The target is a DUF3349 domain-containing protein from Pseudomonadaceae.

Target sequence: MTTPAELHESLLDTFNMLNKAYPDGINERDYFPILALLYEFFSDRNLANLISNITKKDPDLVLNDIYASVSTKKPSDTEIQSIKTHLNKYDFSSICTDD

Starting antibody Fv, numbered sequentially along each chain: VH: QVQLVQSGAEVKKPGASVKVSCKASGYTFTNSEISWVRQAPGQGLEWMGVIYHGGDTLYAQKLQGRVTMTTDTSTSTAYMELRSLRSDDTAVYYCARQPSKGLVVWGQGTTVTVSS VL: DIQMTQSPSSLSASVGDRVTITCRASEDVYLSLSWYQQKPGKAPKLLIYAASVLQTGVPSRFSGSGSGTDFTLTISSLQPEDFATYYCQQSLSYDTFGQGTKLEIK

Predicted starting complex, target first:
């Protein structure tokens, strides 16, 4: 099992937001919707490192889950919107912005 | 909107070094990495390596020890330096950004010719 | 290093044909595979990422399939503008490219 890389400082705000939104860890229902939502804002490698640091999963396995979240395990738009609504309670739209 | 503009063509002798620049605009430099890919005349694409914000790098094994990738965040510019040039380093050198969900922005390419 | 082998190396086809290009990885790359199109004198253009997801703006005649070690790019009805060289790339480890497939229009 590969250990997660040290978290880059540019990811810390998102890391802290996710820990506040999921203080007991990301649950099974929300995992793929979170990946699908966040993949719009981060490179695949940055997102894999972020989620690996939260879940303690092998970053290579997280990378594959990210790709699955937009293909073979793609959540519905309703599921993704539900996650966005939840995360907005923790400043998601202020933290994760398009440039 | 997102653009990568590379430095101009270079002609070098064997044993010299080359440093290619890649200036980014229209995105937050900290949200993505810059990859470098080269292509020798008539040949396929060869991945050279990647640099993350903060300076972490990963280089192709065949180039380890000869390549250095850096960034200057104040100018939003990435650099690739290849040392101890050989004639088989003659290629077009590309920088590319791997943004989320398959937005891939490539620089226009920099031709490097290594000849005696 | 993970080796990526494309087949065929070159191919001639007529407008309207269905074209299939394959890519084989030397070890499991899961879904970490992309397809690129490159025209002479131009930088590559991303067609497909995550093995099967079409990049925005890419015509729907392009499709990708596969996982693990065997991957396929399909053009369902070849158009004159599809004359190009096609590359697969794994992005699991060290981002290796296939050697390319040159597609010529008869």
């Amino acid at each position: 099992m590969t250990t997660p890389a040290e978290l880059h400082e540019s990811l810390l705000d998102t890391f802290n937001m996710l820990n506040k939104a999921y203080p007991d860890g990301i649950n099974e229902r929300d995992y793929f919707p979170i990946l699908a939502l966040l993949y719009e804002f981060f490179s695949d490698r940055n997102l894999a490192n972020l989620i690996s640091n939260i879940t303690k999963k092998d970053p290579d396995l997280v990378l594959n889950d990210i790709y699955a979240s937009v293909s073979t395990k793609k959540p519905s738009d309703t599921e993704i919107q539900s996650i966005k609504t939840h995360l907005n309670k923790y400043d998601f739209s202020s933290i994760c912005t398009d440039d | 909107q997102v653009q990568l503009v590379q430095s101009g063509a270079e002609v070098k002798k064997p044993g010299a070094s080359v440093k290619v620049s890649c200036k980014a605009s229209g995105y937050t430099f900290t949200n993505s990495e810059i990859s470098w890919v080269r292509q020798a005349p008539g040949q396929g694409l060869e991945w050279m390596g990647v640099i993350y914000h903060g300076g972490d790098t990963l280089y192709a094994q065949k180039l380890q020890g000869r390549v250095t990738m850096t960034t200057d965040t104040s100018t939003s510019t990435a650099y690739m330096e290849l040392r101890s040039l050989r004639s088989d380093d003659t290629a077009v050198y590309y920088c590319a950004r791997q943004p989320s969900k398959g937005l891939v922005v490539w620089g226009q390419g920099t031709t490097v010719t290594v000849s005696s | 290093d993970i080796q990526m082998t494309q087949s065929p190396s070159s191919l001639s086809a007529s407008v309207g044909d269905r074209v299939t290009i394959t890519c084989r990885a030397s070890e499991d790359v899961y879904l970490s595979l992309s397809w690129y199109q490159q025209k002479p004198g131009k930088a590559p253009k991303l067609l497909i990422y995550a093995a099967s997801v079409l990049q925005t703006g890419v015509p729907s005649r392009f499709s990708g399939s596969g996982s693990g070690t065997d991957f396929t790019l399909t053009i369902s009805s070849l158009q004159p503008e599809d004359f190009a060289t096609y590359y697969c790339q794994q992005s699991l480890s060290y981002d290796t490219f296939g050697q390319g497939t040159k597609l010529e229009i008869k």

Every structure and binding outcome described here is computed, not measured.

## Trial 1

A basic question first: what do VH V50Y, VL Y30K and VL Y94G together do to affinity?

Prediction: They raise it greatly, and this variant becomes the reference. In CDR-H2, V50 only grazed target R45, whereas Y50 packs against it and forms a hydrogen bond. The same arginine gains a backbone hydrogen bond from VL G94 and a salt bridge from VH E33. VL K30 gives up the tyrosine's packing on target N64. Better engagement of R45 probably helps, though this trial cannot apportion credit.

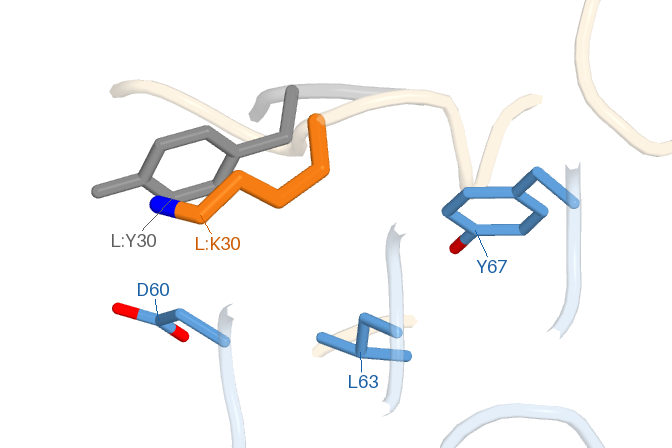
VL Y30K near target D60, L63 and Y67, designs superimposed, with the old side chain gray, the new orange and the target blue. The close-ups each come from a single predicted structure, whose polar contacts are dashed; the text counts only contacts that most of the models share.

## Trial 2

Would you rate VH T30V, Y50L and S100T together as positive, negative or null for affinity?

Prediction: Strongly negative, most likely. L50 hardly reaches target R45. In CDR-H3, T100 still rests on target E40 and F41 but loses serine's hydrogen bond to the target Y39 backbone. Position 30 makes no lasting contact either way. The two lost hydrogen bonds are plausible causes.

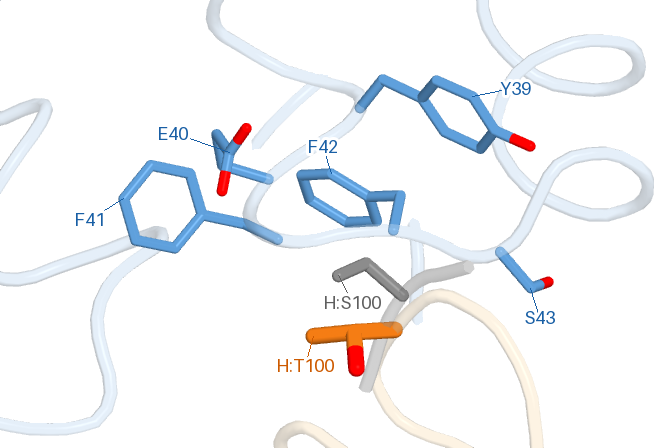
VH S100T with target Y39 through S43.

## Trial 3

Does combining VH E33W, VL K30H and VL S32D improve, impair or maintain binding?

Prediction: It likely impairs binding severely, and the antibody cannot be placed reliably. In the reference, VH E33 pairs with target R45 and hydrogen-bonds to N46, while VL S32 bonds to target D44 and Y67. Tryptophan removes the charge pair, and aspartate could repel D44, but neither explanation is tested alone.

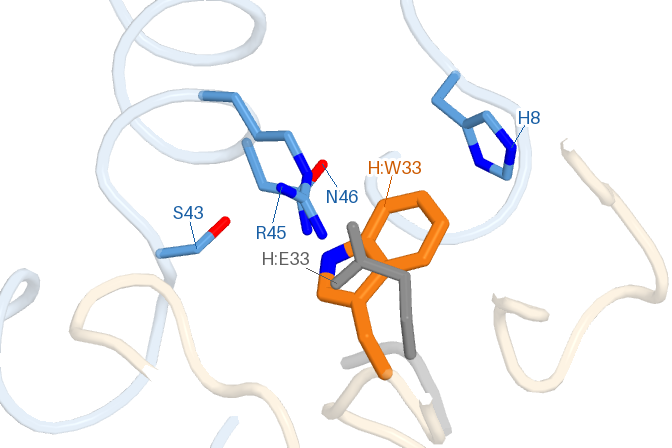
VH E33W overlaid on the reference pose, with target H8, S43, R45 and N46.

## Trial 4

Which word fits the VH P99Y variant's binding: stronger or weaker?

Prediction: Much weaker. P99 makes a backbone-to-backbone hydrogen bond with target F42. Tyrosine instead lies against target E40, and its neighbors VH Q98 and S100 lose their packing on target S43 and F41. Proline's rigid ring may hold CDR-H3 in a shape that fits this target loop.

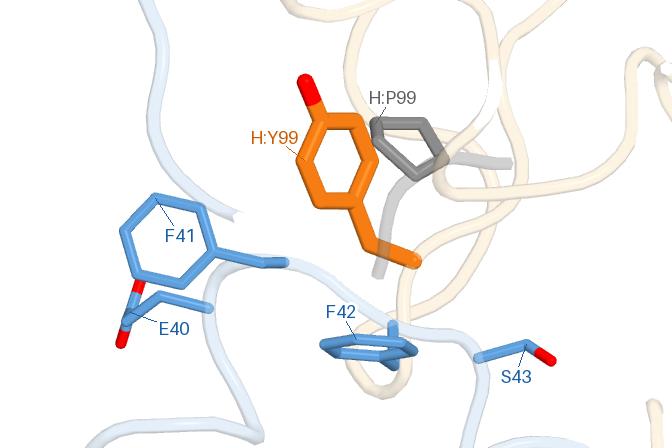
VH P99Y with target E40 through S43.

## Trial 5

If the reference acquires VH H53N, which way does binding move?

Prediction: Upward, most likely, and the edit joins the reference. Histidine has no consistent contact from this CDR-H2 position. Asparagine hydrogen-bonds to the backbone of target E6 and H8, to N49, and through its own backbone to N46. Its small amide, both donor and acceptor, seems to bridge the target's N-terminal loop and the helix carrying R45.

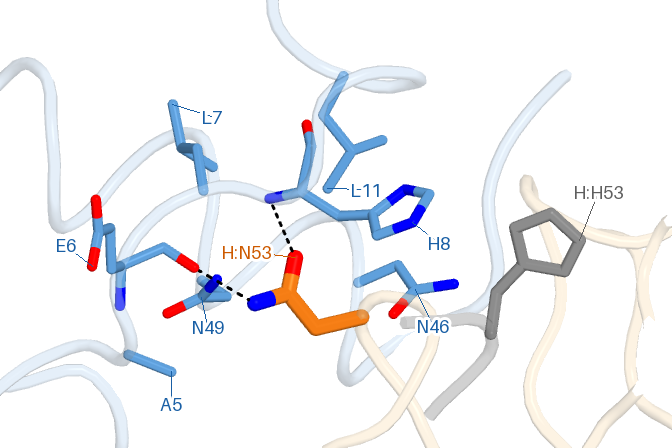
VH H53N, designs superimposed, with target A5 through H8, L11, N46 and N49.

## Trial 6

What does reverting with VH Y50V do to affinity?

Prediction: It reduces it sharply. Valine supplies neither the hydrogen bond nor the packing that tyrosine offers target R45. VH E33 also stops packing on R45, and VH N53 loses its bonds to target E6 and H8. This isolates Y50 as important, apparently for nearby contacts as well as its own.

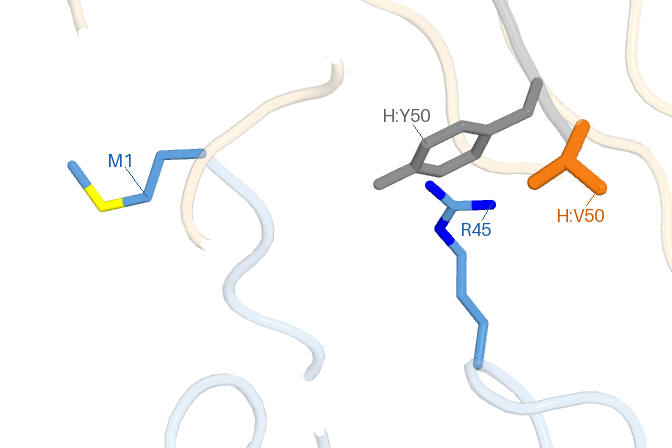
VH Y50V with target M1 and R45.

## Trial 7

Is VH Y52D positive, negative or null for affinity?

Prediction: Very negative, most likely. The CDR-H2 tyrosine lies against target R45 and N49, while aspartate only brushes target H8 and S10. The pose shifts, breaking the bonds from VH N31 to target N46 and from VH N53 to target E6 and H8. An acid might seem a natural partner for R45, but the ring's broad surface appears more useful here.

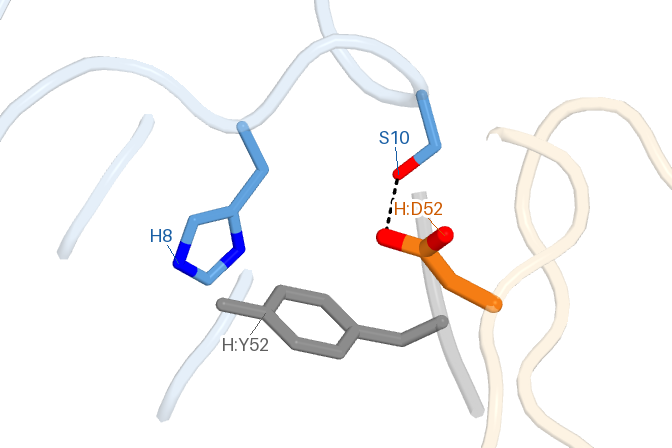
VH Y52D, designs superimposed, with target H8 and S10.

## Trial 8

Do VH Y50H, VH P99V and VL S52R together improve, impair or maintain binding?

Prediction: They likely impair it greatly, and no dependable pose emerges. The edits replace the tyrosine holding target R45 and the proline whose backbone now bonds to target S43. VL S52 only skimmed target S71. Earlier trials make the VH edits the likelier causes, although arginine's effect is unknown.

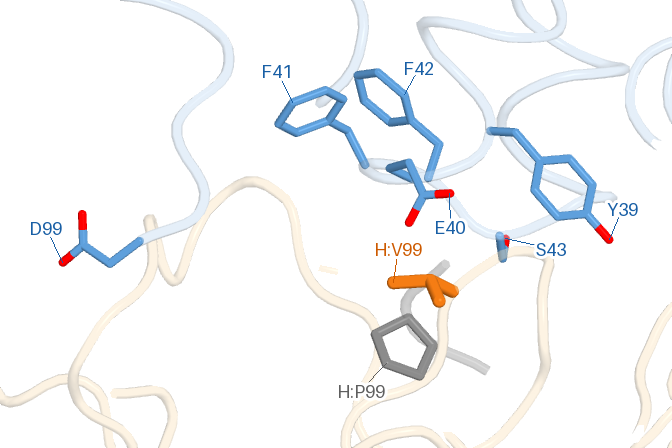
VH P99V with target Y39 through S43 and D99.

## Trial 9

Is binding stronger or weaker with VH P99E?

Prediction: Far weaker. Glutamate loses the backbone bond to target S43 and stays only in faint contact with F42 and S43. The antibody shifts, gaining a salt bridge from VH R97 to target D98 but losing the bonds from VH N53 to target E6 and H8. With two very different single replacements faring poorly, proline's shape again looks important.

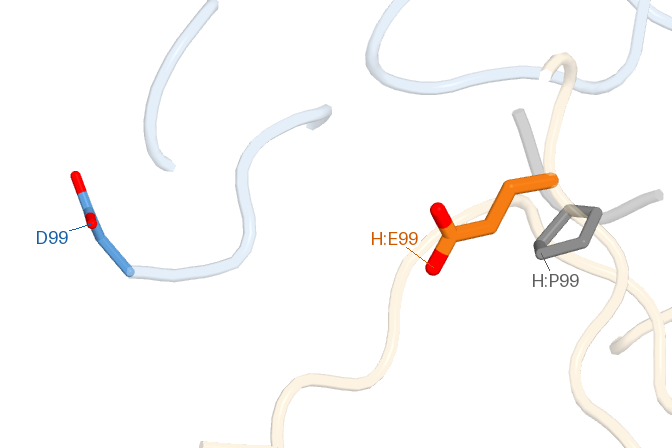
VH P99E with target D99.

## Trial 10

Suppose the reference acquires VL Y49K, A50R and G94D: which direction does binding move?

Prediction: Steeply downward, most likely, with no trustworthy pose. Framework Y49 had only grazed target Y39 and V70, but A50 in CDR-L2 sat against target Y67, and the G94 backbone bonded to target R45. Larger, charged side chains may not fit those two spots, though the edits cannot be separated.

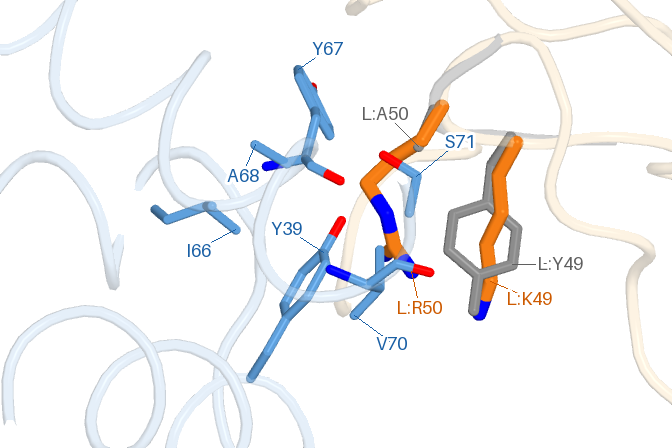
VL A50R and Y49K overlaid on the reference pose, with target Y39, I66, Y67, A68, V70 and S71.

## Trial 11

What does VL S91E do to affinity for the target?

Prediction: It reduces it. In CDR-L3, glutamate keeps both serine's backbone bond to target R45 and its hydrogen bond to target Y67. However, it puts a negative charge close to target D44, so repulsion is the likely cost.

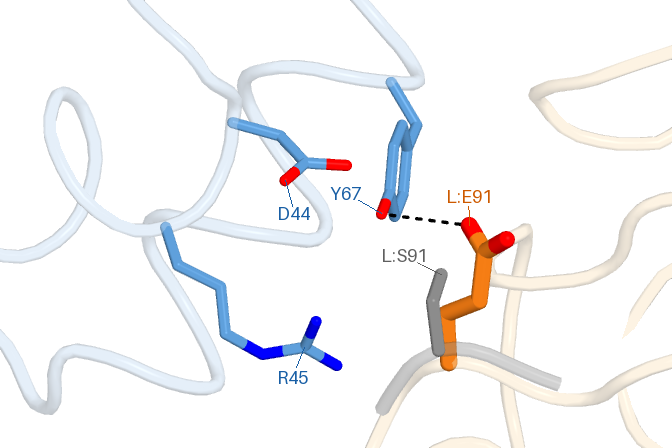
VL S91E with target D44, R45 and Y67.

## Trial 12

How would you rate VH K101Y for affinity: positive, negative or null?

Prediction: Strongly negative, most likely. Both residues pack on target Y39 and E40 from CDR-H3, but only lysine forms a salt bridge with E40 and a backbone bond with Y39. VH N53 also loses its hold on target E6 and H8. Packing alone seems a poor substitute for those polar links.

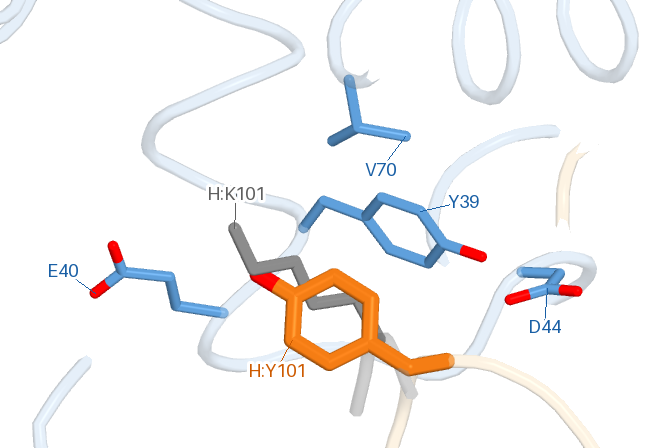
VH K101Y with target Y39, E40, D44 and V70.

## Trial 13

What is your estimate: does VH Y50E improve, impair or maintain binding?

Prediction: It likely impairs binding, though less than valine did. Glutamate forms a salt bridge with target R45 in place of tyrosine's packing and hydrogen bond. A polar partner apparently recovers something, but a ring with a hydroxyl seems to suit this arginine better.

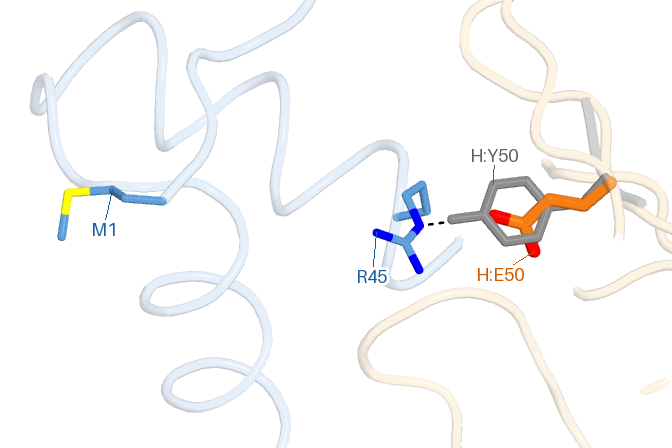
VH Y50E with target M1 and R45.

## Trial 14

Pick the word for the VH N53D variant's binding: stronger or weaker?

Prediction: Much weaker. Aspartate is nearly the same shape as asparagine, yet it loses the bonds to target E6, H8, N46 and N49 and merely grazes H8 and S10. Its charged side chain cannot donate hydrogen bonds to backbone carbonyls, which may explain the difference.

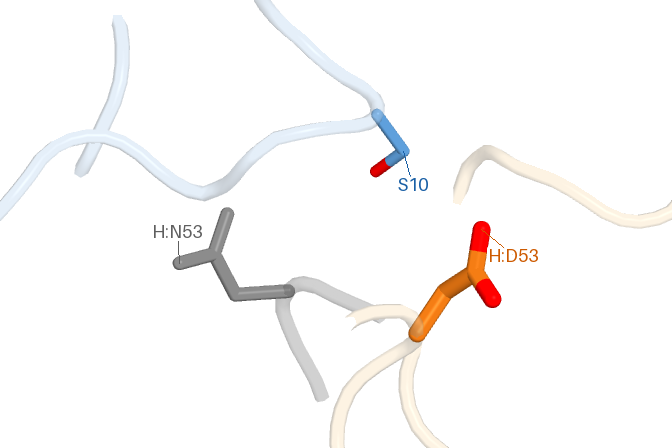
VH N53D, designs superimposed, with target S10.

## Trial 15

If the reference takes on VL S91R, where does binding go?

Prediction: Upward, most likely, and the edit is carried forward. Arginine forms a salt bridge with target D44 and keeps the backbone bond to target R45. That seems to outweigh losing the hydrogen bond to target Y67 and sitting near R45's positive charge. Together with the glutamate result, this suggests D44 sets the charge preference here.

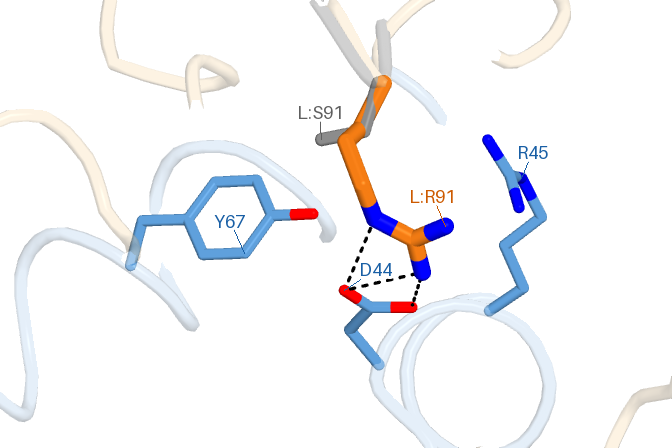
VL S91R with target D44, R45 and Y67.

## Trial 16

What do VH Y50W, VH S100L and VL L92P together do to affinity?

Prediction: They reduce it greatly. W50 packs on target R45 without tyrosine's hydrogen bond, L100 trades target E40 for F42 and S43, and P92 loses leucine's contact with target D60. VH N53 again lets go of target E6 and H8. New bonds from VH T30 and N31 apparently cannot compensate, and no single edit can be blamed.

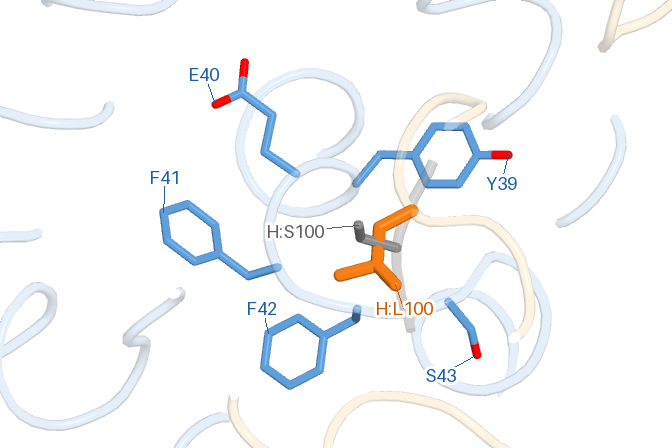
VH S100L with target Y39 through S43.

## What this target wants

The best design comes from trial 15 and carries VH V50Y and H53N with VL Y30K, S91R and Y94G. It is predicted to bind far better than the start, with a confidently modelled interface.

Final sequence: VH: QVQLVQSGAEVKKPGASVKVSCKASGYTFTNSEISWVRQAPGQGLEWMGYIYNGGDTLYAQKLQGRVTMTTDTSTSTAYMELRSLRSDDTAVYYCARQPSKGLVVWGQGTTVTVSS VL: DIQMTQSPSSLSASVGDRVTITCRASEDVKLSLSWYQQKPGKAPKLLIYAASVLQTGVPSRFSGSGSGTDFTLTISSLQPEDFATYYCQQRLSGDTFGQGTKLEIK

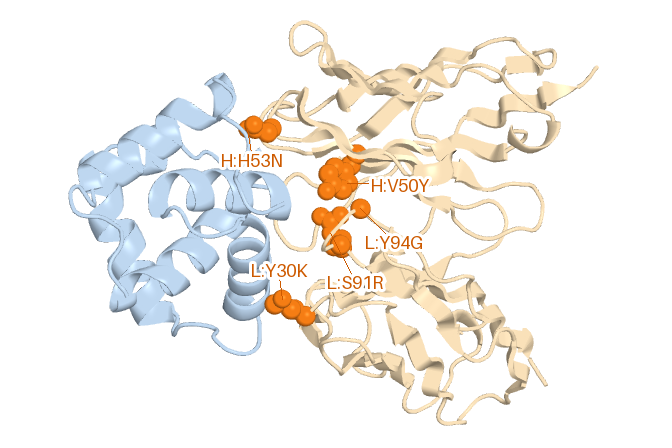
The whole final complex, with the target pale blue, the binder pale orange and side chains changed from the start as orange spheres.

The predictions favor surrounding target R45 with tyrosines at VH 50 and 52, supported by the acids VH E33 and VL D95 and the backbone of VL G94. They favor positive partners for the target's acids: VH K101 for E40 and VL R91 for D44. VH 53 is best served by a neutral amide that reaches the backbone of target E6 and H8, and VH 99 by proline against the target's F42–S43 loop. VL L31, S32 and A50 cover target Y67, although their individual importance is untested.

The predictions disfavor acids at VH 50, 52, 53 and 99 or at VL 91, as well as valine at VH 50 and tyrosine at VH 99 or 101. A new salt bridge is not enough when it costs a well-placed ring or unsettles the surrounding hydrogen bonds.